Biochemist: What is the target?

Structural biologist: A bacterial protein with a MIP18 family-like domain. The site is mostly a face of beta strands, bordered by helices and loops. All structures and binding outcomes here are computed rather than measured.

Biochemist: The target sequence is: MTEQTPNIELKEEQVIEAIKQVHDPEIPVNIYELGLIYEINIYPVNNVHILMTLTSPSCPAAELIPGQVESSVRAIEGVNDVQVELTFDPPYSTDRMTEAAKLTLGFL

The binder is a nanobody, numbered sequentially rather than by an antibody scheme, and it starts as: QLQLVESGGGLVQAGGSLRLSCTASGSTHSMGWFRQGPGKEREFVAVIFFRGGITYYVDSVKGRFTISRDNAKNTLYLQMNSLKSEDTAVYYCAAPRAGGIFSYYWGKGTRVTVSS

Computed backbone of the complex, before any changes:
């Protein structure tokens, strides 16, 4: 209790846009359009939890991408805490890509 | 298609305790409780993340409410101690929908009434 300034309402679109700034180093599509994000949850007061995956469990960027997500979301004005959780359950599937990402990568 | 089945609501005197339960029909990475008091919007109460056991609480219940779970049974608990009249509400179990960002499964709710 006590800090009165953090009542800036964090909007879902702000979190999504921050995540879109993060790219896989070898794939020319941001991680949101790749379908790496399983859950985004915003709890009072602006505590953000992100459940995400990688294209494979042995991905060389496994230690980098979750940290980049955390940093990008942390930079949003008004964010209090950011927890990024990595999971492989369910396993990633290319069916999770946006239509735009599928077109860019040649899956359509 | 995740089903959430709640129990444990009832009438209790101020200062008393009550334990809510919620059983999930399938796997989820977190579960939480929300409540809706008379004439109020539904508000967040508590959440637990199953990997690592991280919890968040709304400030008004910190120190009085404890969220926990039984991993093997997909069962969520809310231990409510030192109950106050302002805790009177319908309590809803919730779980995020996998792959449905900002989307939740909800239970039907269980009523808690705290009398003075």
């Amino acid at each position: 209790m006590t800090e009165q300034t953090p009542n800036i309402e964090l909007k879902e679109e702000q979190v999504i846009e921050a995540i879109k700034q993060v790219h896989d180093p070898e794939i020319p599509v941001n991680i949101y359009e790749l379908g790496l994000i399983y859950e985004i949850n915003i709890y009072p007061v602006n505590n953000v939890h992100i459940l995400m995956t990688l294209t494979s469990p042995s991905c060389p960027a496994a230690e980098l991408i979750p940290g980049q997500v955390e940093s990008s979301v942390r930079a949003i004005e008004g964010v209090n805490d950011v927890q990024v959780e990595l999971t492989f359950d369910p396993p990633y599937s290319t069916d999770r890509m946006t239509e735009a990402a599928k077109l860019t990568l040649g899956f359509l | 298609q995740l089903q959430l089945v709640e129990s444990g609501g009832g009438l209790v005197q101020a200062g008393g305790s009550l334990r809510l339960s919620c059983t999930a029909s399938g796997s989820t990475h977190s579960m939480g409780w929300f409540r809706q008091g008379p004439g109020k919007e539904r508000e967040f109460v508590a959440v637990i993340f199953f990997r690592g056991g991280i919890t968040y609480y709304v400030d008004s219940v910190k120190g009085r409410f404890t969220i926990s779970r039984d991993n093997a049974k997909n069962t969520l608990y809310l231990q409510m101690n030192s109950l106050k009249s302002e805790d009177t509400a319908v309590y809803y179990c919730a779980a995020p929908r996998a792959g449905g960002i900002f989307s939740y499964y909800w239970g039907k709710g269980t009523r808690v009434t705290v009398s003075s």

What do I54→L in its CDR2 loop and Y104→H in CDR3 do together?

Structural biologist: Predicted affinity decreases. In the parent, meaning the best design so far, I54 rests against target Q83 and Y104 hydrogen-bonds to target N41. The shorter histidine may not reach N41, but the variant has no reliable pose and neither substitution can be singled out.

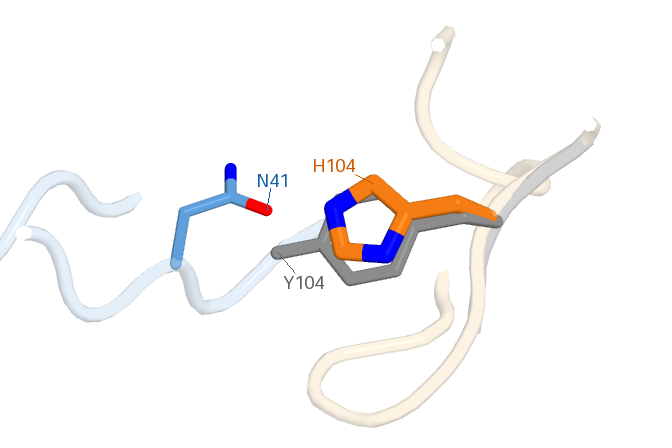
Y104→H overlaid on the parent's pose near target N41, with the old side chain gray, the new one orange and target residues blue. The close-ups each come from a single predicted structure, whose polar contacts are dashed; the text follows the consensus of the predictions, so the two can differ.

Biochemist: And Y56→T with G100→D?

Structural biologist: This pair decreases predicted affinity too. Y56, just past CDR2, lies against target Y43 and N47 and hydrogen-bonds to D81, while G100 in CDR3 grazes target Y38. Threonine lacks the ring's reach, and aspartate adds charge near an acidic surface. Either could matter, though the variant's placement is uncertain.

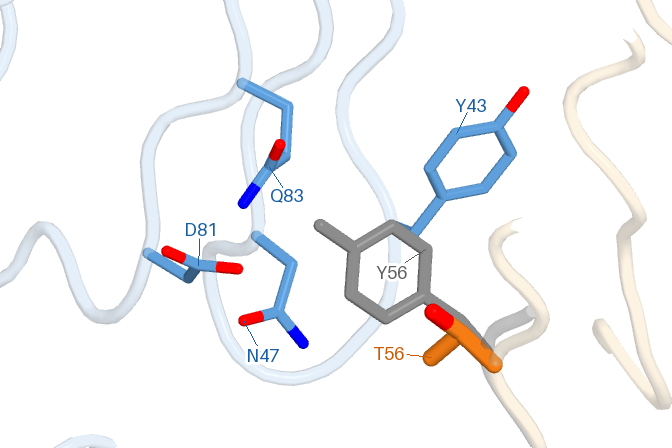
Y56→T overlaid on the parent's pose, with target Y43, N47, D81 and Q83.

Biochemist: What about F49→Y, at the start of CDR2?

Structural biologist: It decreases predicted affinity. The phenylalanine meets the rings of target Y43 and H49. There may be no room for an added hydroxyl, but without a dependable pose that remains an inference.

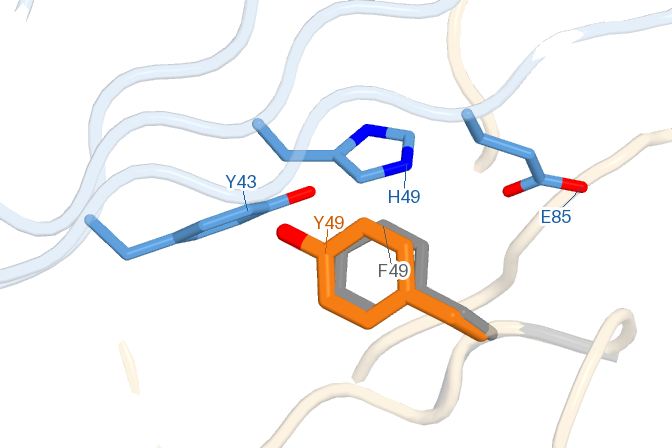
F49→Y overlaid on the parent's pose, with target Y43, H49 and E85.

Biochemist: How do R51→F and I54→N fare in the same loop?

Structural biologist: Predicted affinity decreases, so the starting design remains the parent. R51 lies along target E85 and hydrogen-bonds to the backbone of target L86. Phenylalanine offers neither positive charge nor a side-chain donor, and asparagine gives up isoleucine's nonpolar surface beside target Q83. The variant has no clear pose, and the effects cannot be separated.

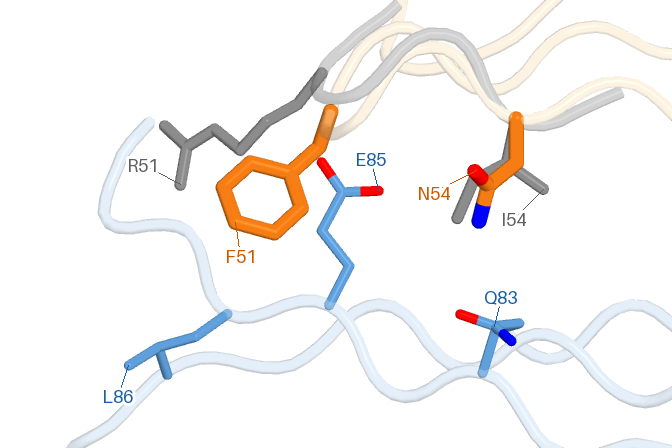
R51→F and I54→N overlaid on the parent's pose, with target Q83, E85 and L86.

Biochemist: What about A98→V in CDR3?

Structural biologist: Predicted affinity increases greatly, and this variant becomes the parent. Alanine has no steady contact, whereas valine nestles against target Y38 and P90. Its two extra methyl groups probably bridge a gap to those rings, burying nonpolar surface. Elsewhere, binder H29 gains a hydrogen bond to target T87, and binder I101 trades contact with target Y32 for E39.

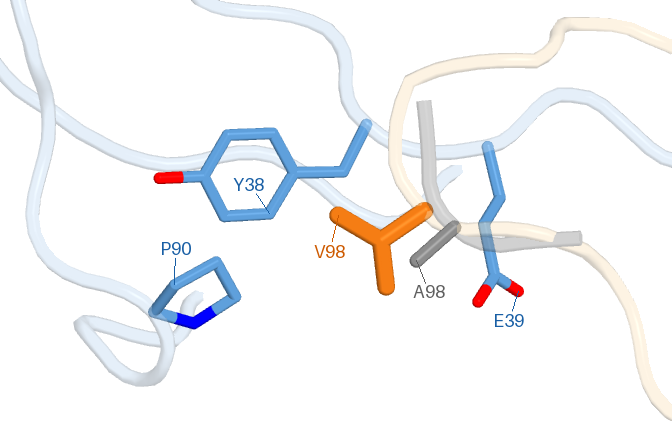
A98→V with target Y38, E39 and P90.

Biochemist: And F102→G, further along that loop?

Structural biologist: Against the new parent, predicted affinity decreases. F102 sits among target E12, I40 and I42, while glycine holds no steady contact, probably leaving that patch uncovered. The hydrogen bond from H29 to target T87 also goes, as does a contact between I101 and target I37.

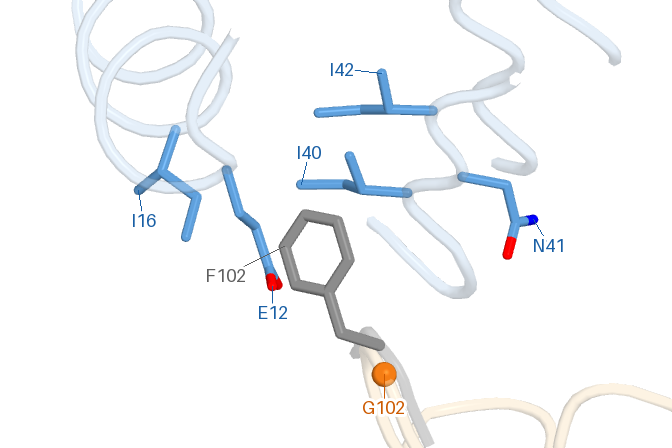
F102→G with target E12, I16, I40, N41 and I42.

Biochemist: What happens with H29→S in CDR1?

Structural biologist: There is a large decrease in predicted affinity. Histidine leans on target L51 and T87 and hydrogen-bonds to both T87 and the D89 backbone. Serine is probably too short to span those partners, although the variant cannot be placed with confidence.

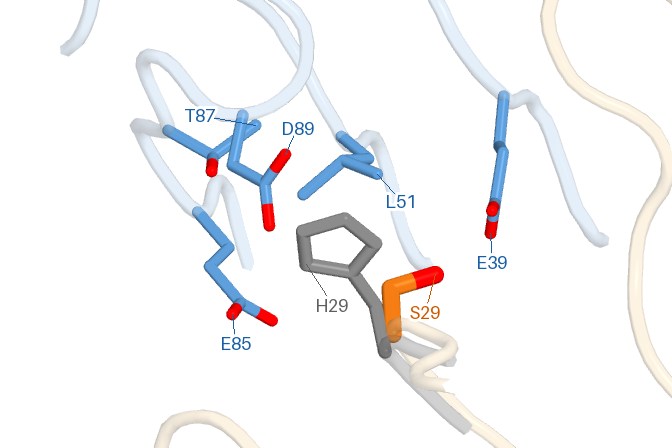
H29→S overlaid on the parent's pose, near target L51, T87 and D89.

Biochemist: And P96→A, early in CDR3?

Structural biologist: Predicted affinity decreases sharply. Proline rests on target E39, and its ring restricts the binder's backbone. Alanine may both shrink that contact and loosen the loop, but no trustworthy pose emerges to confirm it.

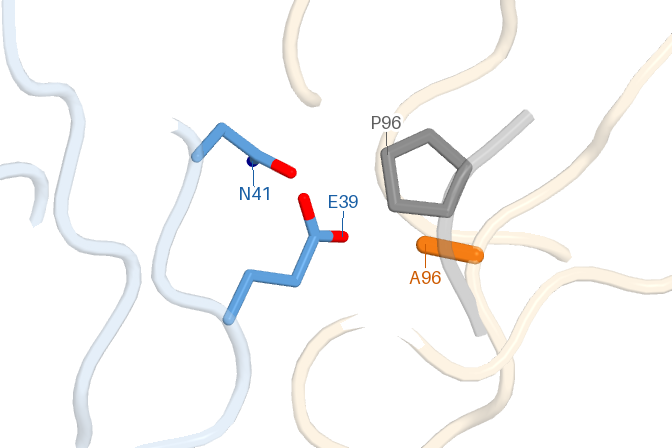
P96→A with target E39 and N41.

Biochemist: What does G99→P do?

Structural biologist: It greatly decreases predicted affinity. G99 joins CDR3 to target Y38 through a backbone-to-backbone hydrogen bond. Proline has no amide hydrogen and cannot adopt many of glycine's conformations, so it plausibly disrupts that pairing. The variant's own contacts are uncertain.

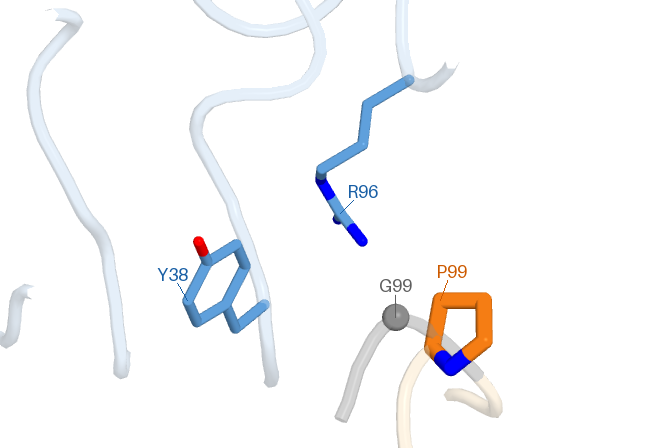
G99→P with target Y38 and R96.

Biochemist: How about Y104→P?

Structural biologist: Again the decrease in predicted affinity is large. Proline cannot reproduce tyrosine's hydrogen bond to target N41 and may also distort the end of CDR3. With the pose unresolved, both explanations stay open.

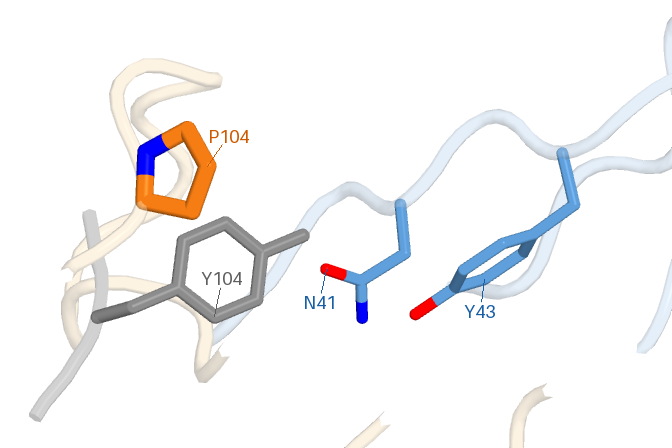
Y104→P with target N41 and Y43.

Biochemist: And I101→T combined with Y104→A?

Structural biologist: Together they decrease predicted affinity steeply. In the parent, I101 tucks against target I37, E39 and I40. Threonine is smaller and more polar, while alanine removes the group that bonds to target N41. No convincing pose results, and either loss could be responsible.

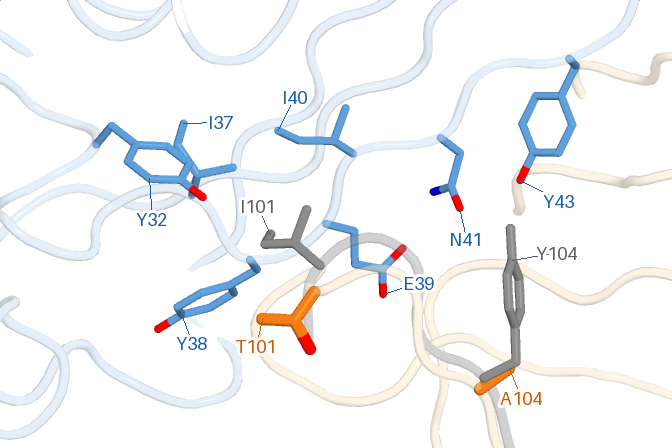
I101→T and Y104→A overlaid on the parent's pose, near target I37, E39, I40 and N41.

Biochemist: Back in CDR1, what about H29→Y?

Structural biologist: Predicted affinity decreases greatly. Yet tyrosine keeps the packing against target L51 and T87 and the hydrogen bonds to T87 and the D89 backbone. Only binder R51's contact with target E85 disappears, so the contacts do not readily explain a drop this large.

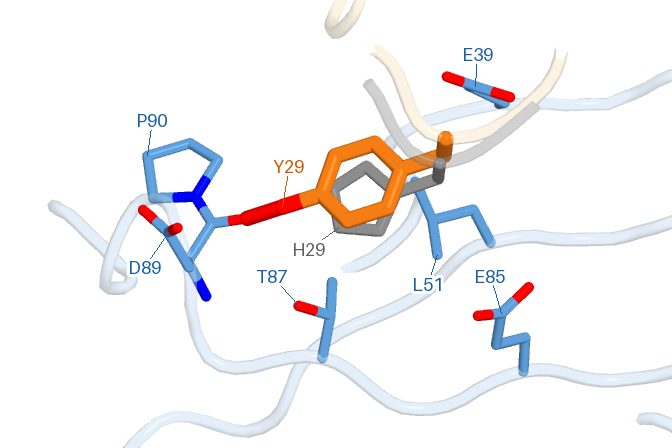
H29→Y near target L51, E85, T87 and D89.

Biochemist: And H29→F?

Structural biologist: That also brings a large decrease in predicted affinity. Phenylalanine still touches target L51 and T87 but makes neither hydrogen bond, and R51 again leaves target E85. Since tyrosine keeps the bonds and also fares poorly, histidine's particular size and shape may matter as well.

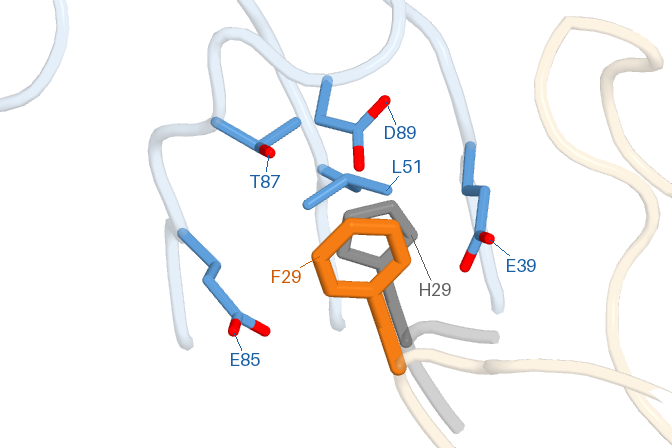
H29→F near target L51, E85, T87 and D89.

Biochemist: What happens with F49→L?

Structural biologist: Predicted affinity increases, and L49 joins V98 in the parent. Leucine keeps the contact with target H49 and exchanges target Y43 for Q83. Binder P96 gains contact with target N41, though H29 loses its bond to the target's D89 backbone. Taken with the tyrosine variant at 49, this suggests a spot better suited to a smaller nonpolar side chain.

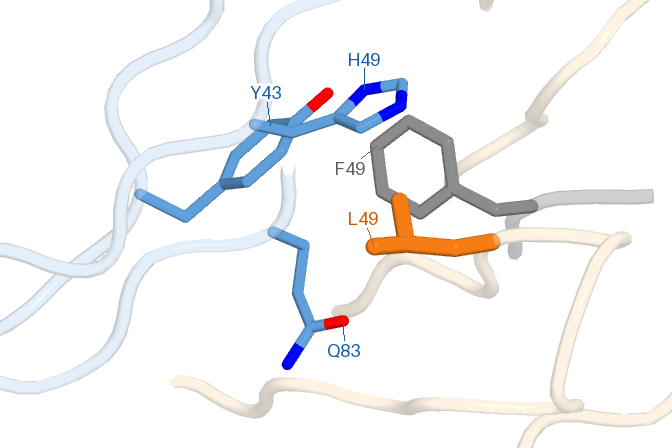
F49→L with target Y43, H49 and Q83.

Biochemist: And G52→S with F102→S?

Structural biologist: The pair increases predicted affinity, and both are carried forward. Position 52 in CDR2 has no steady contact before or after. Where F102 presses against target E12, I16, I40 and I42, serine hydrogen-bonds to E12 and pairs its backbone with that of I40. Binder I101 picks up target E12 and I16 while leaving I37. H29 regains its bond to target D89, and Y104 loses its bond to target N41.

I101 seems to take over part of the ring's role, while serine supplies bonds absent from the glycine variant. Still, neither substitution appears alone, so the credit cannot be assigned.

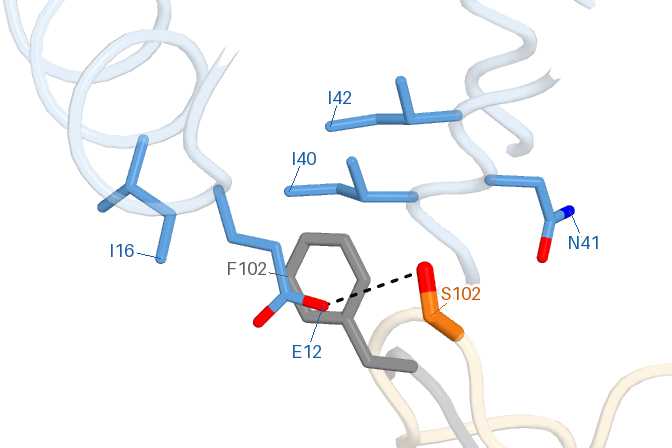
F102→S with target E12, I16, I40, N41 and I42.

Biochemist: How does H29→L fare?

Structural biologist: Predicted affinity decreases sharply. Leucine retains the packing on target L51 and T87, but its side chain cannot hydrogen-bond to T87 or D89. Binder Y56 also stops packing against target D81, as does P96 against target N41. Nonpolar contact alone appears insufficient at 29.

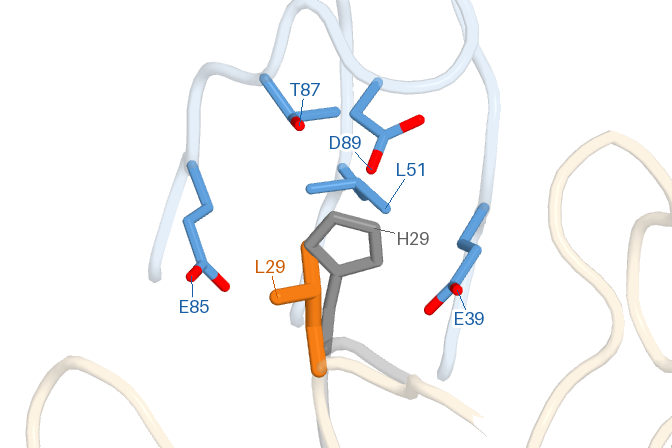
H29→L near target L51, T87 and D89.

Biochemist: What about H29→T with V98→W?

Structural biologist: They produce a large decrease in predicted affinity. Threonine keeps target L51 and hydrogen-bonds to E39, but gives up T87 and D89. Tryptophan touches target Y38 and P90, as valine does. Binder G100 and S102 gain hydrogen bonds to the backbones of target I40 and I42, respectively, evidently without compensating. Losing histidine fits the other variants at 29, but tryptophan's bulk could contribute.

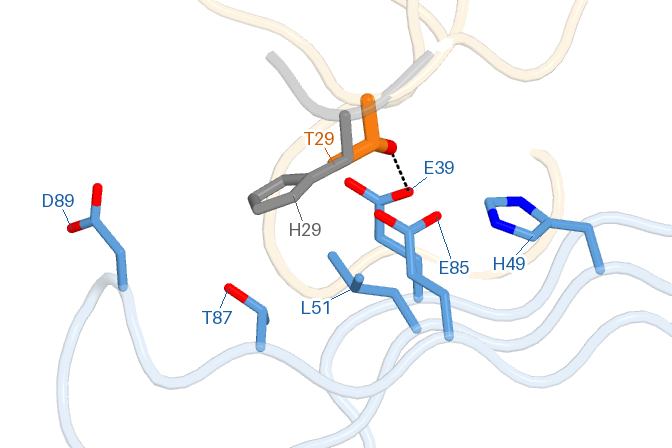
H29→T near target E39, L51, T87 and D89.

Biochemist: And S30→G, next door in CDR1?

Structural biologist: Predicted affinity decreases greatly. Serine only brushes target E39, Y43 and H49, and the variant has no reliable pose, so contacts explain little. Glycine may make the loop too flexible beside H29.

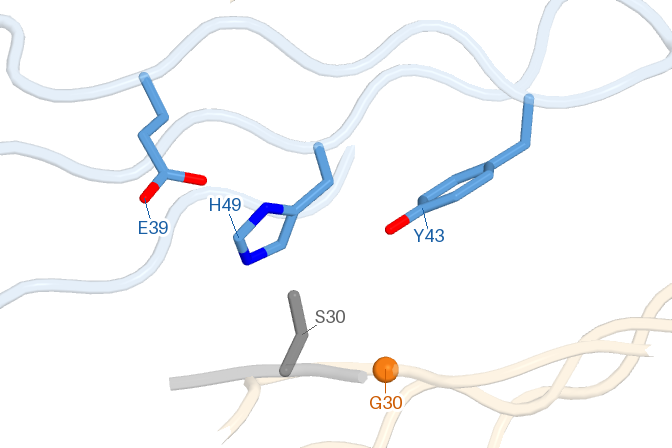
S30→G with target E39, Y43 and H49.

Biochemist: Which design ranks best overall?

Structural biologist: The one carrying F49→L, G52→S, A98→V and F102→S. Its predicted affinity is far above the starting design's, and its interface is modelled with confidence. Its sequence is: QLQLVESGGGLVQAGGSLRLSCTASGSTHSMGWFRQGPGKEREFVAVILFRSGITYYVDSVKGRFTISRDNAKNTLYLQMNSLKSEDTAVYYCAAPRVGGISSYYWGKGTRVTVSS

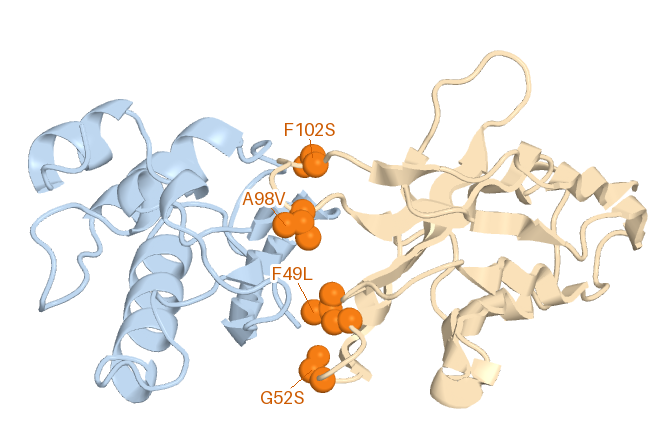
The final complex, with the target pale blue, the binder pale orange and side chains that differ from the start as orange spheres.

Biochemist: So what does this target want from a binder?

Structural biologist: The predictions favor histidine at 29, packing and hydrogen-bonding among target L51, T87 and D89, with serine beside it at 30. In CDR3 they favor proline at 96 against target E39 and N41, a compact nonpolar valine at 98 against target Y38 and P90, and glycine at 99 for backbone pairing. Isoleucine at 101 covers target I16 and I40. Serine at 102 bonds to target E12 and I40, though it is favored only as tested, alongside S52.

Across the strands, binder F44, V47 and Y56 gather around target Y43, with Y56 also bonding to target D81, while the aliphatic L49 and I54 meet target Q83. Of these, only position 49 is varied alone, and leucine ranks above both aromatics.

The predictions argue against replacing H29 or P96, putting proline at 99 or 104, or trimming 30 or 102 to glycine.